# Shaping a nanobody against a Rap1a immunity protein

The target is a Rap1a immunity protein domain-containing protein from Pseudoduganella plicata, possibly just one domain of it. The site is a mostly helical surface where alanines and leucines mix with polar residues, bordered by loops.

Target sequence: MTGQRLIHDMKADPRTGHNAVQRERAMGYLDGVMDAGAGTIWCPGRKDIPHELNYEVTDDIALLGPEKLKGNAAQLVLAALAAHYPCKPSRGKQ

Starting nanobody: QVQLVESGGGLVQAGGSLRLSCAASGSNFLLPTVGWYRQAPGKQRELVAVIKITGSTDYADSVEGRSTISSDNAKNTVYLQLSSLKPEDTAVYYCNAGALLLGPGLTVGDYWGQGTQVTVSS

Structure prediction before any mutation:
Amino acid sequence: MTGQRLIHDMKADPRTGHNAVQRERAMGYLDGVMDAGAGTIWCPGRKDIPHELNYEVTDDIALLGPEKLKGNAAQLVLAALAAHYPCKPSRGKQ
Amino acid sequence: QVQLVESGGGLVQAGGSLRLSCAASGSNFLLPTVGWYRQAPGKQRELVAVIKITGSTDYADSVEGRSTISSDNAKNTVYLQLSSLKPEDTAVYYCNAGALLLGPGLTVGDYWGQGTQVTVSS
Repeated sequence: MTGQRLIHDMKADPRTGHNAVQRERAMGYLDGVMDAGAGTIWCPGRKDIPHELNYEVTDDIALLGPEKLKGNAAQLVLAALAAHYPCKPSRGKQ
Repeated sequence: QVQLVESGGGLVQAGGSLRLSCAASGSNFLLPTVGWYRQAPGKQRELVAVIKITGSTDYADSVEGRSTISSDNAKNTVYLQLSSLKPEDTAVYYCNAGALLLGPGLTVGDYWGQGTQVTVSS
């Protein structure tokens, strides 16, 4: 799905049954993408992935311009996670 | 996979300004982070500024208030505007990027430019 679609589904008013279903699917999509990239693309560092991270990543993606939001949502999610939770310390060139 | 090319360095008088550019080229990548580092002779390389794909920025204390990092996502280019330049700002400035490579298997790479010299005369 596109980044634009992910943002739409995550932010839709959950009081309607259709929106609640779309939101649950978007949450599962995020969980799957984050899990698939953990340890290689991004590193949660220690214990559990905080469940509020889904909302944080959604807000981060929403800040991307409309051109980037036409892109693949999974790639955008992984890029945001890699920015905030890198697997390789940035110290190597200090 | 990704090449970084710095430009905009040179000789400038104290109090002057420069805009450094870091253009990224290649195929199928995103840049989660882009940073500017500098190294003066006899000193350790230090972070100057970093910008994340989310728009978040951070600056070293030594340049805060005198520098602005920004990006042009359409051109894959990151800018560092330096103002009120001092002789102490004389260094080689390096662009660094963490890149997400959008191929089979998705990987993260670390890339550096060759550096651009900034010289501030008194």

All structures and binding outcomes here are computed, with nothing measured at the bench. Numbering runs sequentially along each chain, without an antibody scheme.

At the start, the binder's CDR1 (L30, P32, T33) lies on target Q75, A79, A82 and A83. CDR2 (K52, I53, T54) meets target D60, A79, A83 and H84, while CDR3 (L100, L102, V108) covers target I41, Q75, L78 and A79. Every mutation is made in the binder, on the best design so far.

## 1. Positions 32 and 110

Problem: Does changing P to S at position 32 and D to S at 110 improve binding, or is it a liability?

Solution: It's a predicted liability, with no reliable pose. P32 had covered target A79, A82 and A83, while D110 only grazed target K93. Polar serine may suit those methyl groups poorly, though neither mutation is isolated.

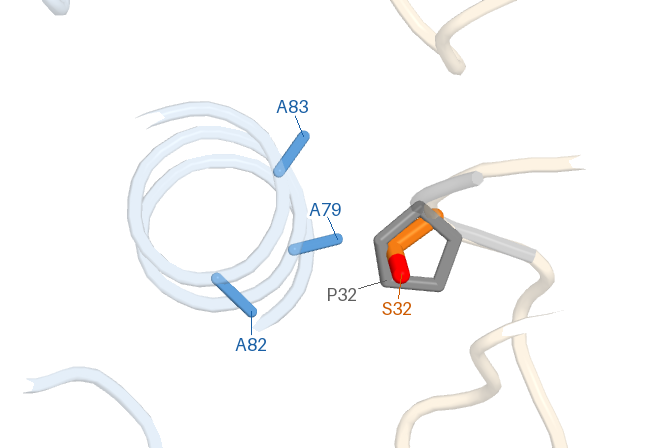
P to S at position 32 beside target A79, A82 and A83, with the old side chain gray, the new one orange and target residues blue. These views use one predicted model apiece and draw its polar contacts as dashes; the text follows the consensus of the predictions, so the two can differ.

## 2. Position 98

Problem: What's the binding outcome of G to R at position 98?

Solution: A predicted improvement, and we carry it forward. Glycine made no lasting contact, whereas arginine reaches from CDR3 to brush target A82, P86 and K88. Binder K52 also nears the like-charged target K47. These light contacts don't fully explain the gain.

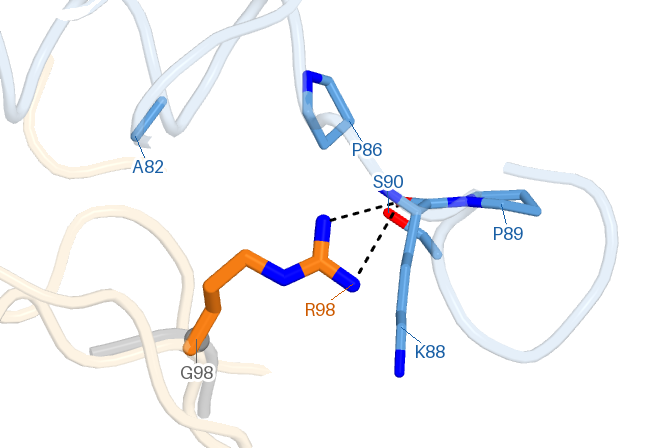
G to R at position 98 near target A82, P86 and K88.

## 3. Positions 30, 33, 52 and 107

Problem: Would L to V at position 30, T to F at 33, K to Q at 52 and T to I at 107 strengthen the grip?

Solution: No, the predicted grip is far weaker, and the pose becomes uncertain. L30 had rested on target Q75 and A79, and K52 on target A83 and H84. The threonines only skimmed target A83 and I41. Any of the four could be responsible.

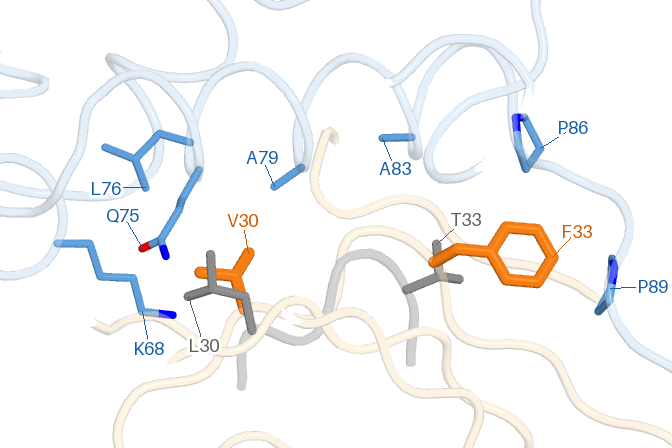
L to V at position 30 and T to F at 33 near target Q75, A79 and A83.

## 4. Positions 52, 54, 98 and 110

Problem: Do K to L at position 52, T to D at 54, R to G at 98 and D to E at 110 strengthen, weaken or preserve binding?

Solution: They weaken it greatly, by this estimate, leaving no trustworthy pose. The mutant gives up the helpful R98 and replaces both CDR2 residues that lay against target H84, so the blame can't be assigned.

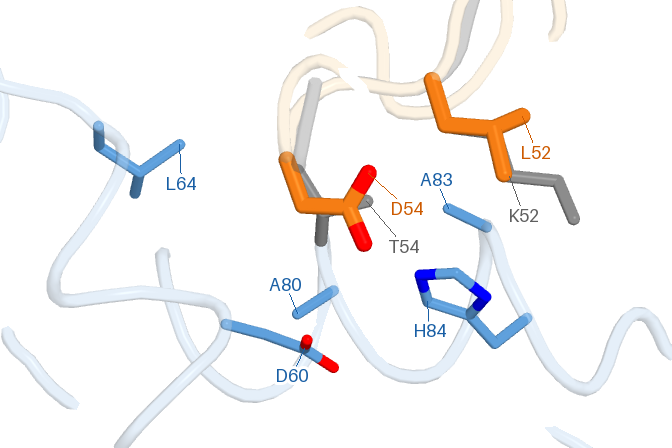
T to D at position 54 and K to L at 52, overlaid on the earlier pose near target D60, A83 and H84.

## 5. Positions 32, 56, 106 and 108

Problem: With P to I at position 32, S to G at 56, L to I at 106 and V to I at 108, does the mutant retain less affinity than the best design so far?

Solution: No, it's predicted to retain about the same, and isn't kept. I32 covers the same three target alanines, and I106 and I108 lean on target I41. Binder positions 52 and 56 lose touch with target H84. Gains and losses may cancel.

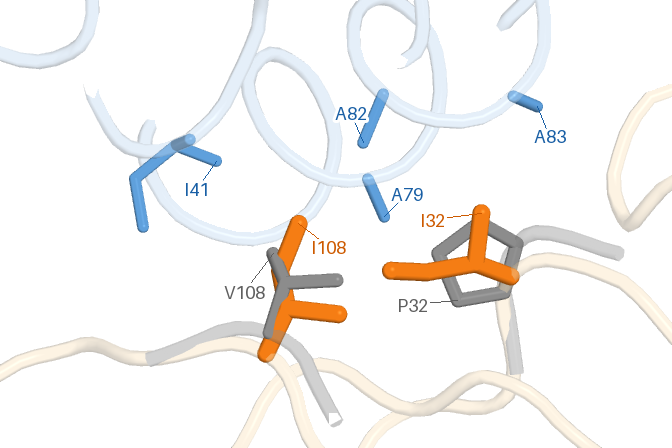
P to I at position 32 and V to I at 108 with target I41, A79, A82 and A83.

## 6. Position 30

Problem: Does L to I at position 30 help binding, or is it a liability?

Solution: A liability, as modelled. Isoleucine keeps target Q75 but loses A79, perhaps because it branches closer to the backbone. Binder K52 also slips off target H84.

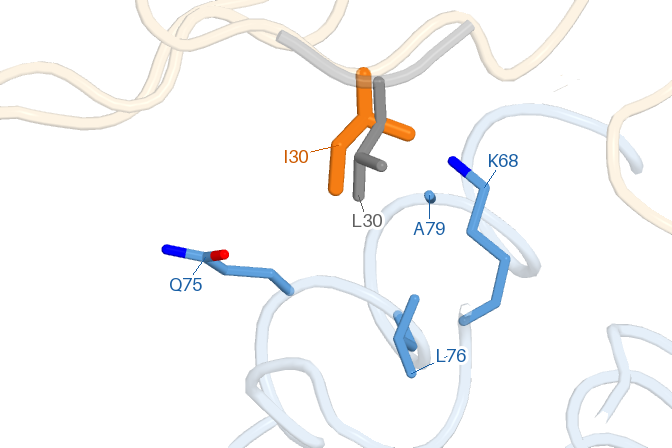
L to I at position 30 beside target Q75 and A79.

## 7. Positions 30 and 32

Problem: What's the binding outcome of L to I at position 30 with P to V at 32?

Solution: A computed improvement, and both are kept. V32 covers target A79, A82 and A83, as proline did. Binder R98 now lies along target K88 and hydrogen-bonds to the backbone of P89. Since I30 alone hurt, valine makes the difference here, possibly by letting the loops settle differently.

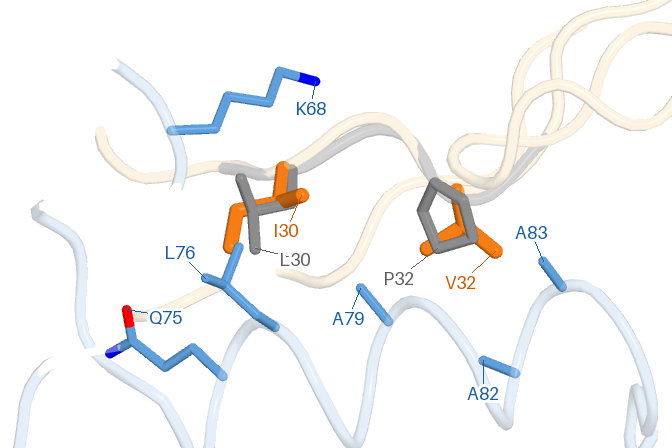
P to V at position 32 and L to I at 30 along target Q75, A79, A82 and A83.

## 8. Position 100

Problem: Would L to A at position 100 strengthen the grip?

Solution: No, it's expected to weaken sharply, with no dependable pose. L100 spans target I41, Q75 and A79. Alanine's lone methyl probably can't fill that space.

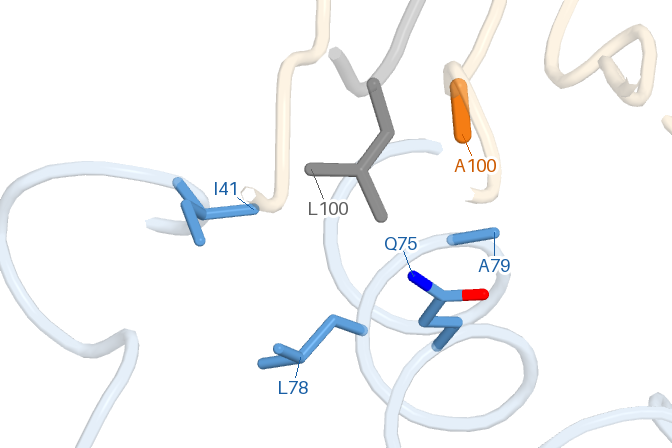
L to A at position 100 among target I41, Q75, L78 and A79.

## 9. Positions 32, 52, 54 and 106

Problem: Do V to I at position 32, K to Q at 52, T to L at 54 and L to V at 106 strengthen, weaken or preserve binding?

Solution: They weaken it considerably, by this estimate. I32 keeps its alanines and V106 meets target I41, but Q52 only grazes target A83. L54 reaches target L64 while losing threonine's hydrogen bond to H84. That points tentatively to CDR2.

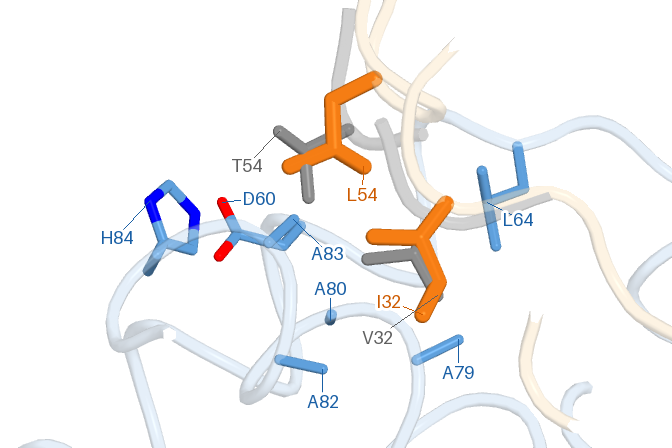
T to L at position 54 and V to I at 32 near target D60, L64, A83 and H84.

## 10. Positions 32 and 98

Problem: With V to P at position 32 and R to E at 98, does the mutant retain less affinity?

Solution: Yes, far less is predicted. Proline touches the same alanines but undoes a helpful change. Glutamate loses arginine's hydrogen bonds to the backbone of target K88 and P89, and it cannot donate to carbonyl oxygens. Both mutations may contribute.

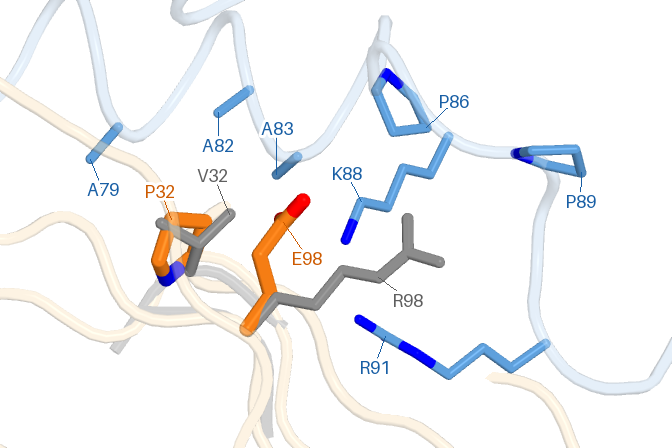
R to E at position 98 and V to P at 32 near target A82, K88 and P89.

## 11. Positions 32 and 53

Problem: Does changing V to W at position 32 and I to F at 53 improve binding, or is it a liability?

Solution: It's a severe predicted liability, without a credible pose. V32 and I53 both sat against target A79. Alanines let a partner approach closely, so aromatic rings may push the binder away.

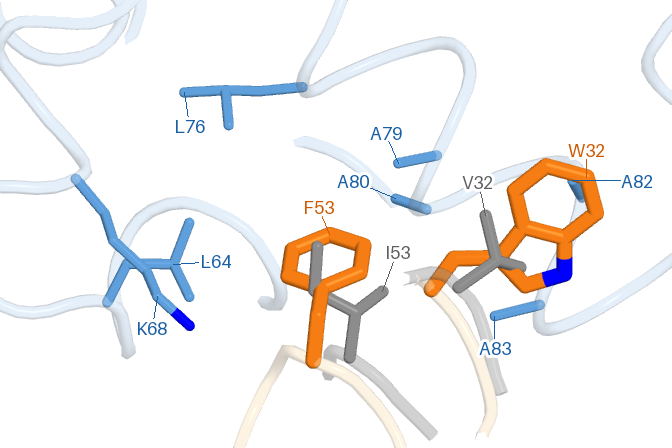
I to F at position 53 and V to W at 32 around target A79, A82 and A83.

## 12. Positions 54, 56, 109 and 110

Problem: What's the binding outcome of T to D at position 54, S to E at 56, G to E at 109 and D to E at 110?

Solution: A modelled improvement, and all four are carried forward. D54 keeps the hydrogen bond to target H84, despite the like-charged target D60 nearby. Binder K52 regains target H84, and I53 gains target L64. The glutamates make little or no contact, and position 110 loses a salt bridge to target R91. Added negative charge may suit the target's nearby basic residues, but no single mutation earns the credit.

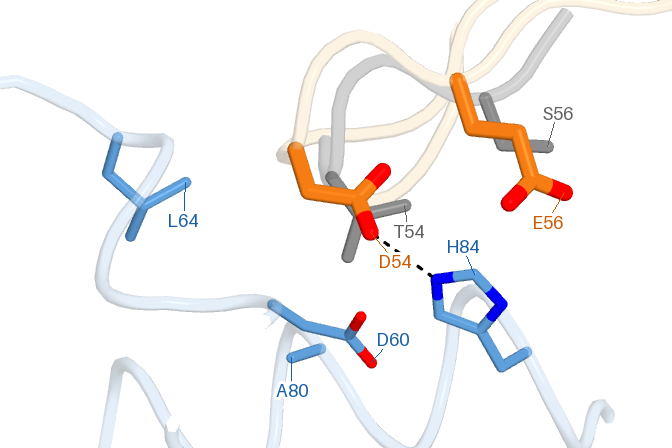
T to D at position 54 and S to E at 56 near target D60 and H84.

## 13. Positions 54 and 98

Problem: Would D to R at position 54 and R to I at 98 strengthen the grip?

Solution: No, the computed grip is much weaker. R54 forms a salt bridge with target D60 but loses the hydrogen bond to H84. I98 drops arginine's bond to the backbone of target A82. The attractive charge pair apparently can't cover the losses.

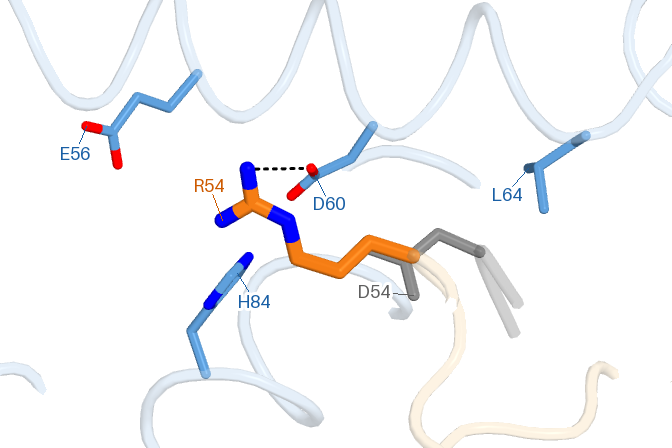
D to R at position 54 near target D60 and H84.

## 14. Positions 53 and 54

Problem: Do I to V at position 53 and D to I at 54 strengthen, weaken or preserve binding?

Solution: They weaken it markedly, by this estimate. The shorter V53 hardly reaches target L64 and A79. I54 fits against target D60, A80 and H84, but its side chain cannot hydrogen-bond. Either loss could matter.

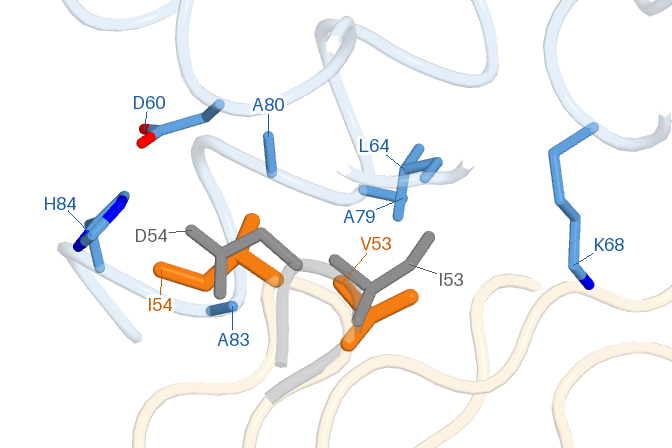
D to I at position 54 and I to V at 53 near target D60, L64, A79 and H84.

## 15. Position 52

Problem: Does the mutant with K to L at position 52 retain less affinity?

Solution: Yes, much less is expected, and no convincing pose emerges. Lysine lay across target A83 and H84, where branched leucine may lack the reach or the polar tip. This mutation alone could account for mutant 4's result.

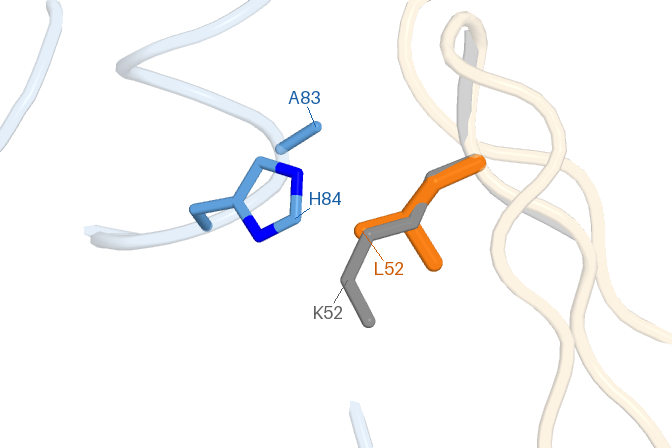
K to L at position 52, overlaid on the earlier pose beside target A83 and H84.

## 16. Positions 53 and 98

Problem: Does changing I to W at position 53 and R to L at 98 improve binding, or is it a liability?

Solution: It's a large predicted liability. W53 adds target I61, L76 and A80 to isoleucine's contacts, but binder K52 comes off target A83 and H84, and L98 loses the bond to target A82. Broader contact at one position needn't improve the whole interface.

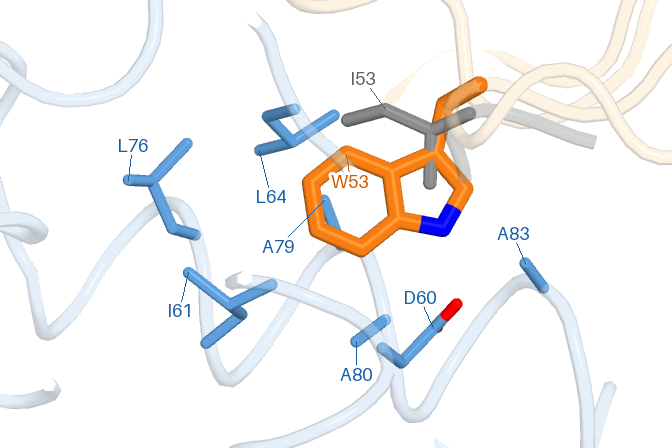
I to W at position 53 among target I61, L64, L76, A79 and A80.

## 17. Positions 32, 59, 98 and 110

Problem: What's the binding outcome of V to I at position 32, Y to L at 59, R to F at 98 and E to I at 110?

Solution: A steep predicted reduction. I32 holds the same alanines, and positions 59 and 110 stay clear of the target. F98 loses the bond to target A82's backbone, making it the leading suspect, though it isn't isolated.

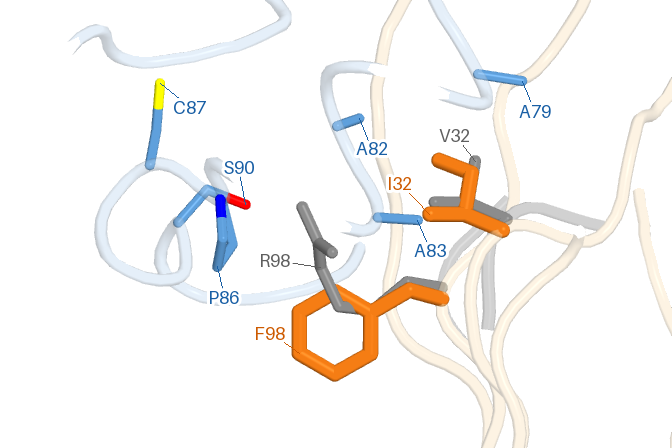
V to I at position 32 and R to F at 98 near target A79, A82, A83 and P86.

## 18. Position 100

Problem: Would L to W at position 100 strengthen the grip?

Solution: No, the modelled grip weakens drastically, and the pose is unresolved. Tryptophan probably overcrowds leucine's place between target I41, Q75 and A79. With alanine also faring badly, this space seems selective for size.

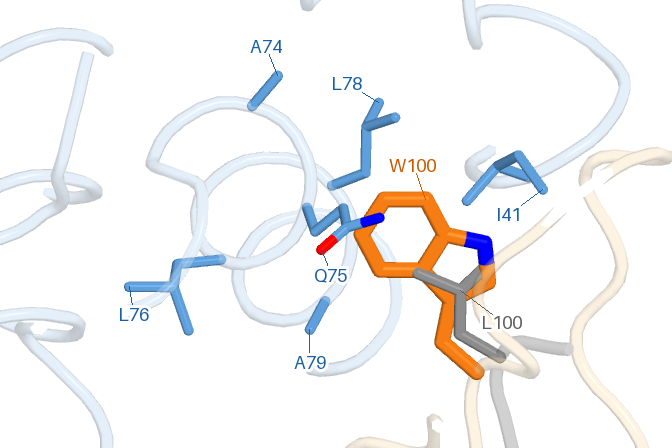
L to W at position 100 among target I41, Q75 and A79.

## What this target wants

The best design overall is mutant 12, carrying I30, V32, D54, E56, R98, E109 and E110. It is predicted to bind far better than the start, with moderate confidence in its interface.

Final nanobody: QVQLVESGGGLVQAGGSLRLSCAASGSNFILVTVGWYRQAPGKQRELVAVIKIDGETDYADSVEGRSTISSDNAKNTVYLQLSSLKPEDTAVYYCNARALLLGPGLTVEEYWGQGTQVTVSS

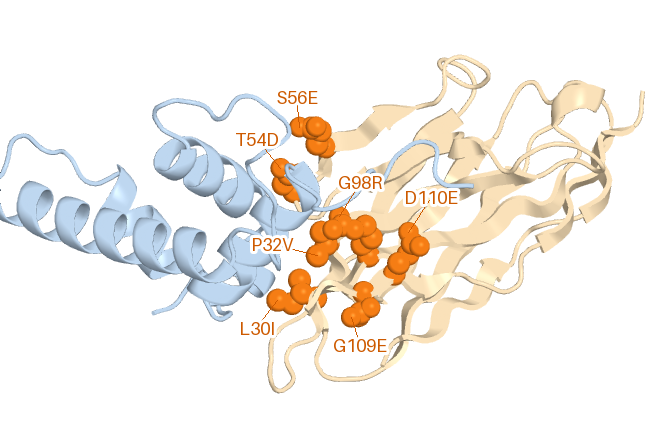
The final complex, with the target pale blue, the binder pale orange and side chains that differ from the start as orange spheres.

The predictions favor modest aliphatic side chains along the target's alanine-rich helix: binder V32 over target A79, A82 and A83, I53 against target L64 and A79, and L100 between target I41, Q75 and A79. Binder I30 and L102 on target Q75, and V108 on target I41, complete that surface.

Around it, they favor polar residues: binder K52 across target A83 and H84, aspartate or threonine at 54 to hydrogen-bond with H84, and R98 reaching the target backbone. The single mutations make the clearest case for K52, R98 and L100.

They disfavor shrinking or enlarging L100 and making position 52 hydrophobic. On evidence from combined mutations, they also disfavor aromatic rings at 32 or 53, hydrophobic residues at 54 or 98, and trading the hydrogen bond to target H84 for a salt bridge to target D60.